Mutating a minibinder against a DUF2470 domain-containing protein

The target is a bacterial DUF2470 domain-containing protein: MSEHPFHKLTTFLKQLEEAHIHYTLACHREDAIMVLVTVPGERWEVEFLGDGSIEVERFLSNGEICGEEALRVLWTKYADPEHAETR

The starting binder is: RREKPLSEMTDEELEAEADELAMLLLRVALRQAGDEPSEELEEAADEYLEQADEIVERLAALGSGFAQEVRFFLLLIRRARKHGRRFRDVLAEQ

In silico complex, binder last:
């Protein structure tokens, strides 16, 4: 198995593509590439660093499926009051 | 930064250099797509692309399967950079 950092990343991406697992890529740190993986109930942040190390953080759903009313919490909590929807 | 000419490098050294350059170039493409460009990386990107291409072609002439894979990804990185597209989208089209 290759120990090259970029090869580790591309191998992982090919595996995600073959498995039809949704992901996006980002670069938020100088020496790392993040693969953000979304699967049912979970979100994974997988960072591939230039030194070949891999850092993983998992975010687990609390299992609640809320209705449309949850969107009002989003706008109430974070939206500018002048642009909040009133219905 | 190289310590010796490509002709004096082992296959493993060439692979490590190509891998490092590919990683760097993908970061350039991702920062461009995310509106967080790095002036330092952008300034060096064309030179690194040239270096990566040279190394990859040398490895490919030696029959390296690693080189063919890196060449493929460098092409995708180049497309993503040129057109401001997300790398994932370019990869998915293949």
């Amino acid at each position: 198995m290759s120990e090259h950092p970029f090869h580790k990343l591309t191998t992982f991406l090919k595996q995600l593509e073959e498995a039809h697992i949704h992901y996006t890529l980002a670069c938020h740190r100088e020496d790392a590439i993040m693969v953000l993986v979304t699967v049912p109930g979970e979100r994974w942040e997988v960072e591939f660093l230039g030194d070949g190390s891999i850092e993983v953080e998992r975010f687990l759903s609390n299992g609640e499926i809320c209705g449309e009313e949850a969107l009002r919490v989003l706008w109430t909590k974070y939206a500018d009051p002048e642009h909040a929807e009133t219905r | 930064r190289r310590e010796k000419p490509l002709s004096e490098m082992t296959d493993e050294e060439l692979e490590a250099e190509a891998d490092e350059l590919a990683m760097l170039l993908l970061r350039v493409a991702l920062r461009q797509a995310g509106d967080e460009p790095s002036e330092e990386l952008e300034e060096a990107a064309d030179e690194y692309l040239e270096q990566a291409d040279e190394i990859v072609e040398r490895l490919a002439a030696l029959g390296s399967g690693f080189a063919q894979e890196v060449r493929f990804f460098l092409l995708l990185i180049r497309r993503a950079r040129k057109h401001g597209r997300r790398f994932r989208d370019v990869l998915a089209e293949q």

Every structure and binding outcome here is a computational prediction, and none comes from an experiment.

Problem: The binder's Arg31 rests against target Cys27. Is the Arg31Ala variant a weaker or stronger partner?

Solution: Weaker, the prediction suggests, with no reliable bound pose. Alanine is probably too short to reach Cys27. The parent sequence, meaning the best design so far, changes only when a variant beats it.

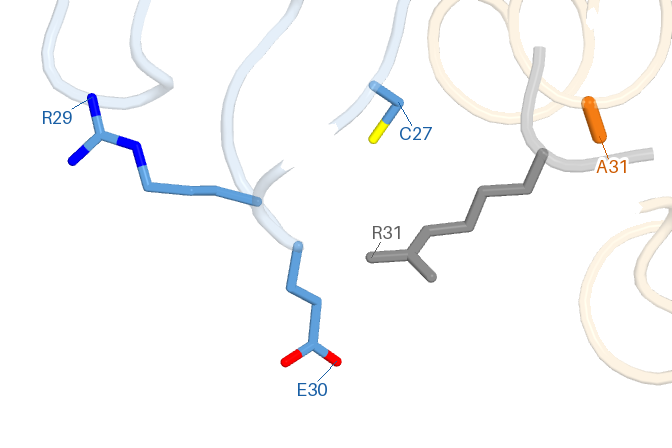
Arg31Ala near target Cys27, Arg29 and Glu30, with the old side chain gray, the new one orange and target residues blue. Dashes in these pictures mark polar contacts in a single prediction; the discussion ignores those that don't recur across predictions.

Problem: The binder's Leu91 touches target Leu13. Does Leu91Gly leave affinity intact?

Solution: No, predicted affinity drops, and the binder's placement becomes uncertain. Glycine has no side chain to offer Leu13 and may also loosen the helix.

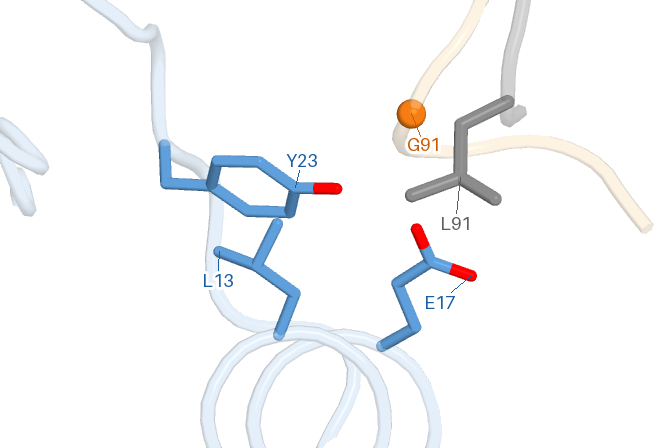
Leu91Gly near target Leu13, Glu17 and Tyr23.

Problem: Met23, on the binder's first helix, sits among target Pro5, Phe6, Ile33 and Phe48. Is binding impaired by Met23Phe?

Solution: Not at all; predicted binding is greatly enhanced. Phenylalanine keeps those contacts and adds target Ala32, Leu49 and Gly50, so its flat ring likely fills this hydrophobic pocket better. Phe23 joins the parent sequence.

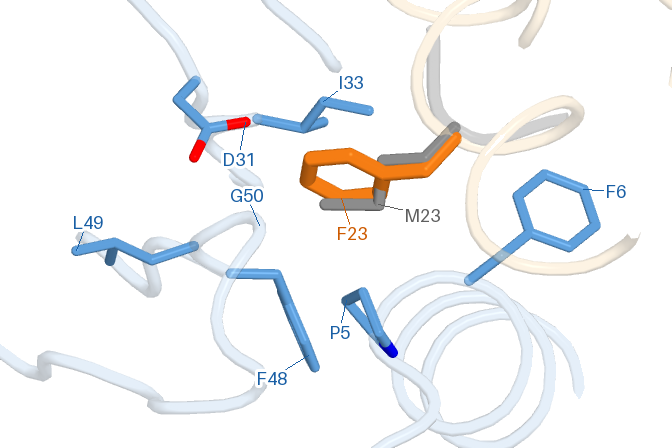
Met23Phe among target Pro5, Phe6, Ile33 and Phe48.

Problem: The binder's Phe23 now spans that pocket. Does Phe23Leu tend to improve or spoil binding?

Solution: It spoils predicted binding badly. Leucine retains only target Phe6 and Ile33, suggesting that being hydrophobic is not enough without the ring's reach.

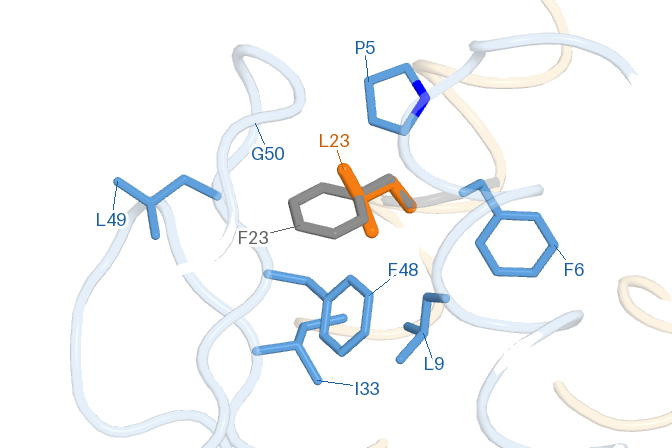
Phe23Leu among target Phe6, Ile33 and Phe48.

Problem: The binder's Ala22 lies against target Phe6. Is the Ala22Tyr variant a weaker or stronger partner?

Solution: Much weaker, as modelled, and no convincing complex forms. There is probably too little room beside Phe6 for tyrosine.

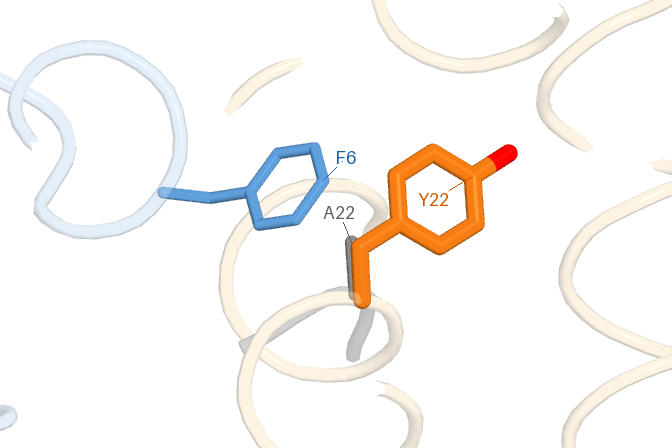
Ala22Tyr beside target Phe6.

Problem: The binder's Arg31 meets target Cys27, while its Phe87 meets target Leu25. Does Arg31Val/Phe87Leu leave affinity intact?

Solution: No, computed affinity drops sharply. Val31 still touches Cys27, but Leu87 has no lasting target contact. Losing the ring against Leu25 may matter, though neither mutation is tested alone.

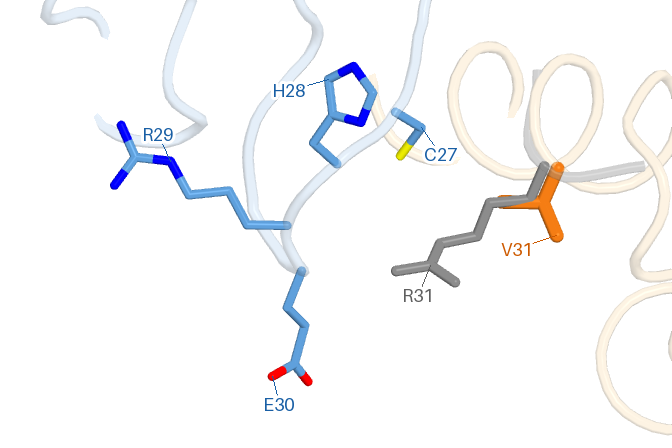
Arg31Val near target Cys27 and His28.

Problem: The binder's Leu24 has no consistent partner, while its Phe73 touches target Phe6, Thr10 and Lys14. Is binding impaired by Leu24Arg/Phe73Tyr?

Solution: No, it's predicted to be enhanced. Tyr73 keeps Phe6 and Thr10, Arg24 finds no stable contact, and binder Arg27 gains hydrogen bonds to the target backbone at Arg29 and Ala32. The benefit may be indirect and cannot be assigned to either mutation. Both enter the parent sequence.

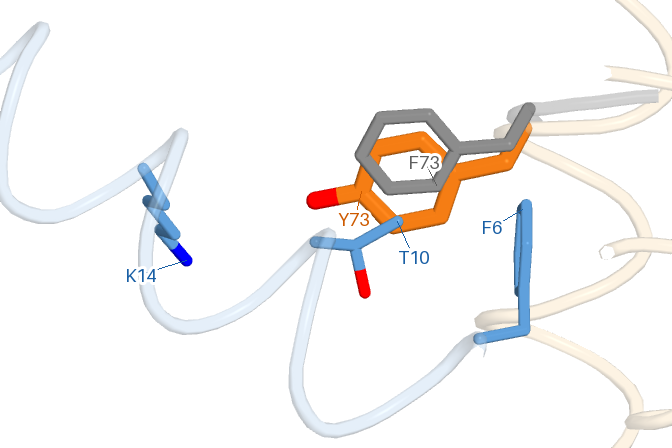
Phe73Tyr near target Phe6, Thr10 and Lys14.

Problem: The binder's Phe23 still reaches across its pocket to target Ala32, Leu49 and Gly50. Does the reversal Phe23Met improve or spoil binding?

Solution: It tends to spoil it in the model. Methionine gives up exactly those contacts, supporting the idea that the ring fits better.

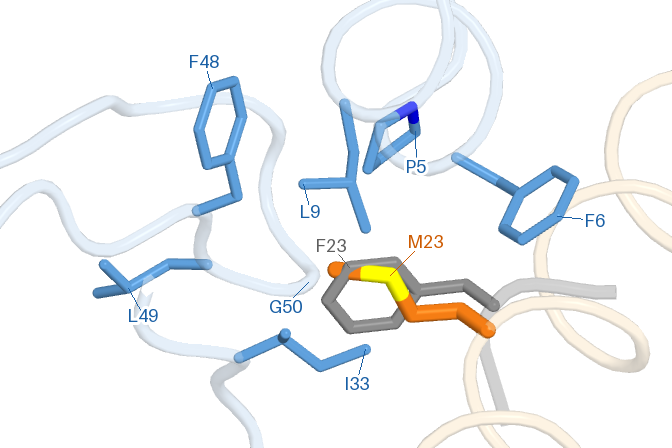
Phe23Met among target Phe6, Phe48, Leu49 and Gly50.

Problem: The binder's Phe23 occupies the pocket, and its Glu69 only grazes target His7 and Thr10. Is the Phe23Trp/Glu69Lys variant a weaker or stronger partner?

Solution: Far weaker, by prediction. Trp23 keeps the pocket contacts and hydrogen-bonds to target Asp31, and Lys69 bonds to His7. However, binder Asp19 loses its hydrogen bonds to the target backbone. The larger ring may shift the helix, though the lysine could also be responsible.

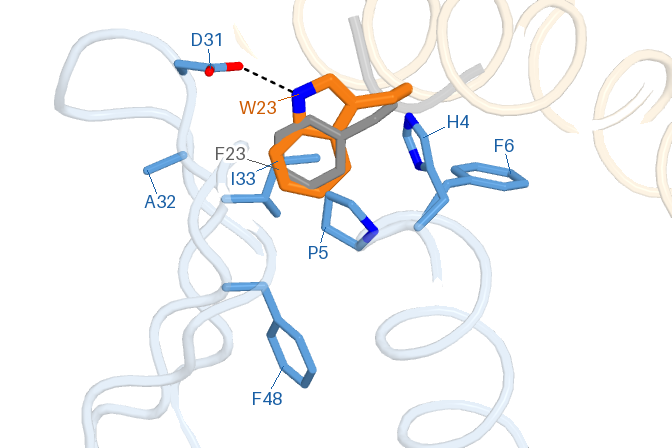
Phe23Trp among target His4, Phe6, Asp31 and Phe48.

Problem: The binder's Leu91 leans on target Leu13 and Glu17. Does Leu91Arg leave affinity intact?

Solution: No, modelled affinity falls. Arginine forms a salt bridge with Glu17 and a hydrogen bond to target Tyr23, but leaves Leu13. These polar links apparently don't replace the hydrophobic packing.

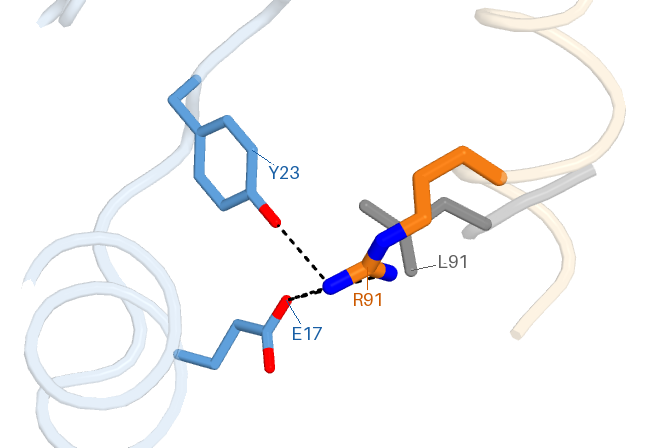
Leu91Arg near target Glu17 and Tyr23, with the old binder laid onto the new pose.

Problem: The binder's Phe23 fills the pocket beside target Phe6, which its Ile77 also touches. Is binding impaired by Phe23Ala/Ile77Leu?

Solution: Yes, severely, according to the prediction, which finds no dependable pose. An emptied pocket is the likely cause, but Leu77's share is unknown.

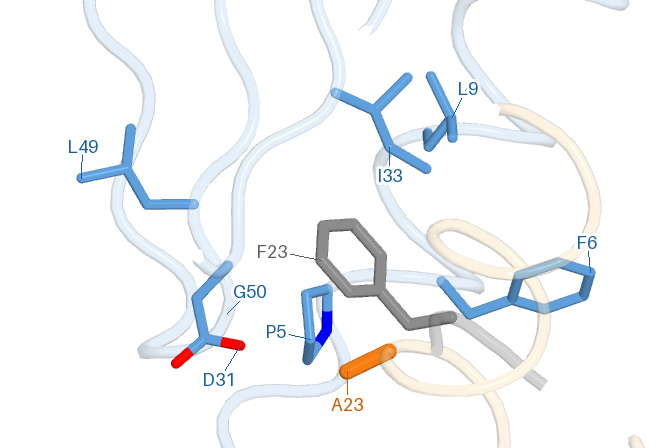
Phe23Ala near target Phe6 and Ile33, with the variant laid onto the earlier design's pose.

Problem: The binder's Asp19 hydrogen-bonds to the backbone of target Phe6 and His7, and its Leu30 covers target Leu25, Cys27 and Ile33. Does Asp19Gln/Leu30His improve or spoil binding?

Solution: It is expected to spoil it badly, and the binder has no clear placement. Glutamine may be too long for those backbone bonds, while histidine brings polarity to a greasy patch.

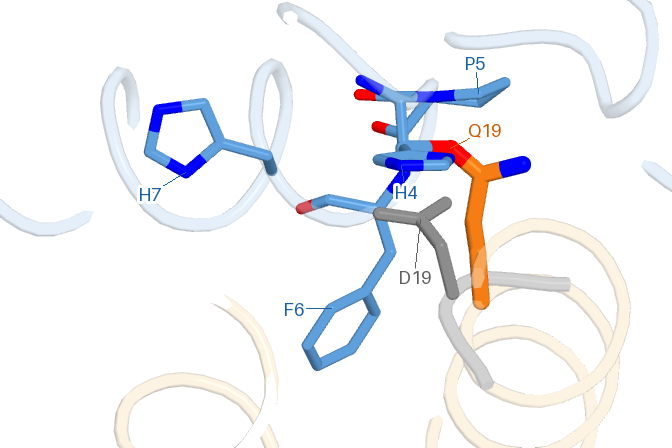
Asp19Gln near target His4, Pro5, Phe6 and His7.

Problem: The binder's Ile77 contacts target Phe6, and its Leu91 contacts target Leu13 and Glu17. Is the Ile77Val/Leu91Tyr variant a weaker or stronger partner?

Solution: Much weaker, it appears from the model. Tyr91 keeps leucine's partners, but the shorter Val77 loses Phe6. That gap may be costly, as may tyrosine's bulk.

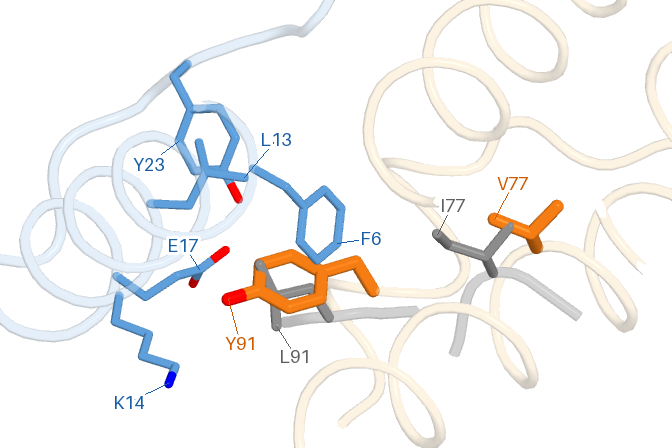
Ile77Val/Leu91Tyr near target Phe6, Leu13 and Glu17.

Problem: The binder's Phe23 holds the pocket, with its Leu30 nearby on target Leu25, Cys27 and Ile33. Does Phe23Met/Leu30Ile leave affinity intact?

Solution: Yes, predicted affinity is about the same. Met23 reaches less of the pocket, while Ile30 adds target Ala26. Since Phe23Met alone sets this parent back, isoleucine seems to compensate. Neither mutation is kept.

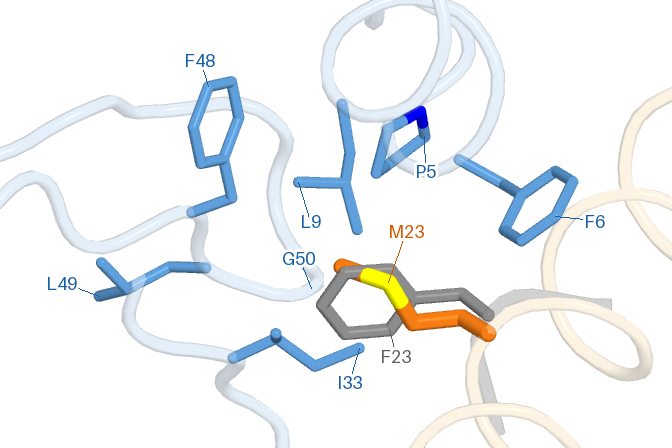
Phe23Met among target Pro5, Phe6 and Ile33.

Problem: The binder's Glu15 just brushes target His4, whereas its Leu26 nestles against target Phe6 and Ile33. Is binding impaired by Glu15Tyr/Leu26Arg?

Solution: Yes, modelled binding is heavily impaired, with no trustworthy pose. Placing a charge between hydrophobic residues is a plausible cause, although Tyr15 may contribute.

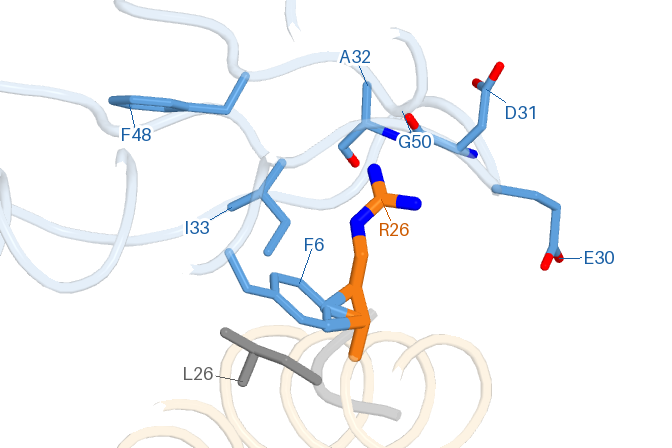
Leu26Arg near target Phe6, Ile33 and Phe48.

Problem: The binder's Ala22 and Tyr73 both touch target Phe6, and Tyr73 also meets target Thr10. Does Ala22His/Tyr73Lys tend to improve or spoil binding?

Solution: It spoils computed binding by a wide margin. Both new residues reach Phe6, but Lys73 misses Thr10, and binder Phe87 leaves target Leu25. Crowding at 22 or the missing ring at 73 could explain it.

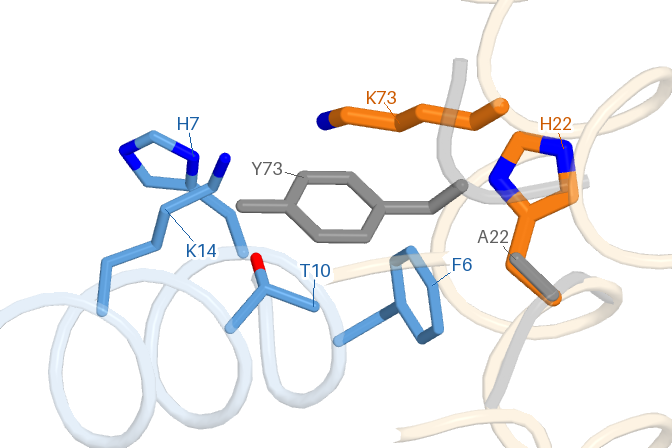
Ala22His/Tyr73Lys near target Phe6, His7 and Thr10.

Problem: The binder's Arg27 lies along the target's Cys27 to Ile33 stretch, bonding to its backbone, while binder Val70 has no regular partner. Is the Arg27Met/Val70Met variant a weaker or stronger binder?

Solution: Stronger, the prediction suggests. Met27 gives up the hydrogen bonds but still lies against target Cys27, Asp31, Ala32 and Ile33. Met70 reaches target Phe6, and binder Leu30 regains target Ala26. Added hydrophobic packing likely outweighs the lost bonds, and the pair joins the parent sequence.

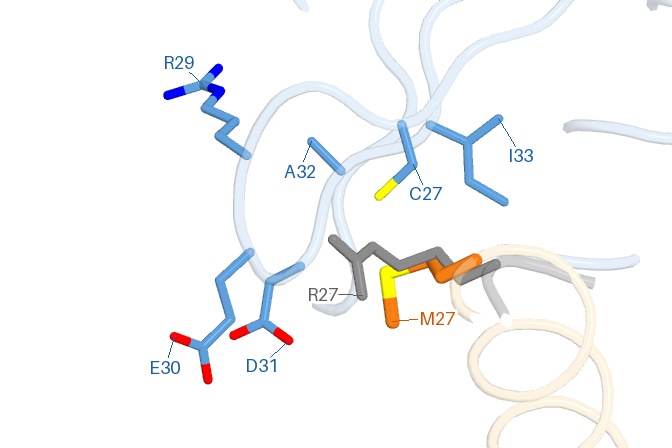
Arg27Met near target Cys27, Asp31, Ala32 and Ile33.

Problem: The binder's Glu15 skims target His4, and its Tyr73 rests on target Phe6 and Thr10. Does Glu15Ala/Tyr73Lys leave affinity intact?

Solution: No, predicted affinity plunges, and no well-defined complex emerges. Both variants carrying Lys73 fare poorly, which points to the ring's importance without isolating it.

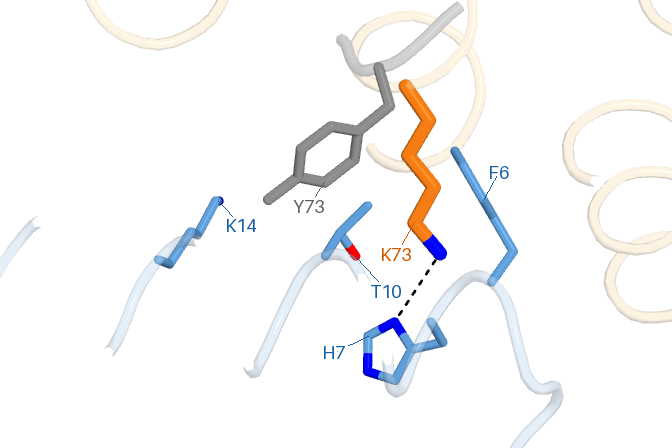
Tyr73Lys near target Phe6, Thr10 and Lys14.

Problem: The binder's Phe23 sits in the pocket, and its Leu30 touches target Leu25, Ala26 and Ile33. Is binding impaired by Phe23Ala/Leu30Tyr?

Solution: Yes, greatly, in the model. Ala23 hardly reaches target Phe6 and Ile33, and Tyr30 keeps Leu25 and Ala26 but loses Ile33. A ring at 30 apparently cannot make up for a vacant pocket.

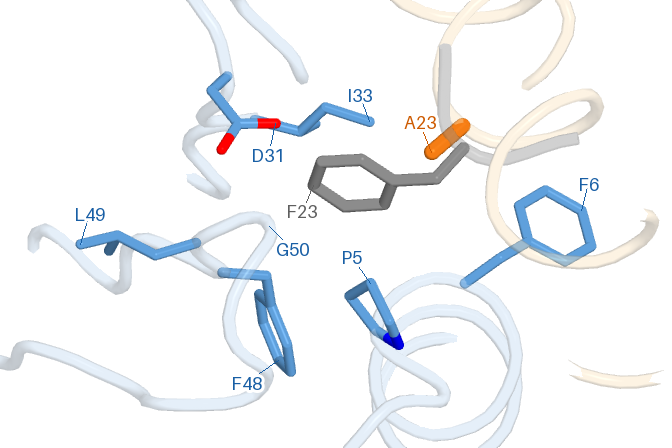
Phe23Ala among target Pro5, Phe6, Ile33 and Phe48.

The best design overall carries Met23Phe/Leu24Arg/Arg27Met/Val70Met/Phe73Tyr and is predicted to bind far better than the start. Its sequence is: RREKPLSEMTDEELEAEADELAFRLLMVALRQAGDEPSEELEEAADEYLEQADEIVERLAALGSGFAQEMRFYLLLIRRARKHGRRFRDVLAEQ

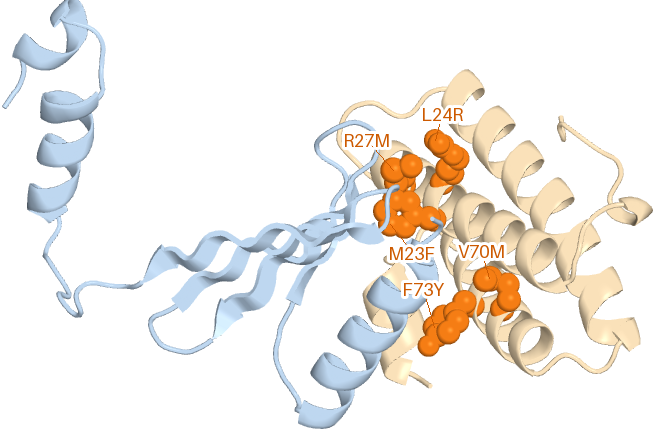
The final complex, with the target pale blue, the binder pale orange and the mutated side chains as orange spheres.

The predictions favor a binder that surrounds target Phe6 and fills the hydrophobic pocket it forms with Pro5, Ile33 and Phe48. Phenylalanine at binder position 23 is the clearest preference, beating both methionine and leucine. Around Phe6, the favored binder places a small Ala22, hydrophobic Leu26, Met70 and Ile77, and an aromatic Tyr73.

Further out, the binder's Met27, Leu30 and Phe87 cover the target's strands and adjoining loop, its long Arg31 reaches target Cys27, and its Leu91 meets target Leu13. Polar links complete the modelled interface: binder Asp19 to the backbone of target Phe6 and His7, binder Arg88 to the backbone of target Tyr23, and binder Arg24 to target Asp31.

On the binder, the predictions disfavor shrinking position 23, a bulky residue at 22, alanine at 31, and glycine or arginine at 91. Paired mutations suggest, less firmly, keeping Asp19 and Ile77 and avoiding charge at 26 and 73. Throughout, new hydrogen bonds are a less dependable guide than closely fitted hydrophobic side chains.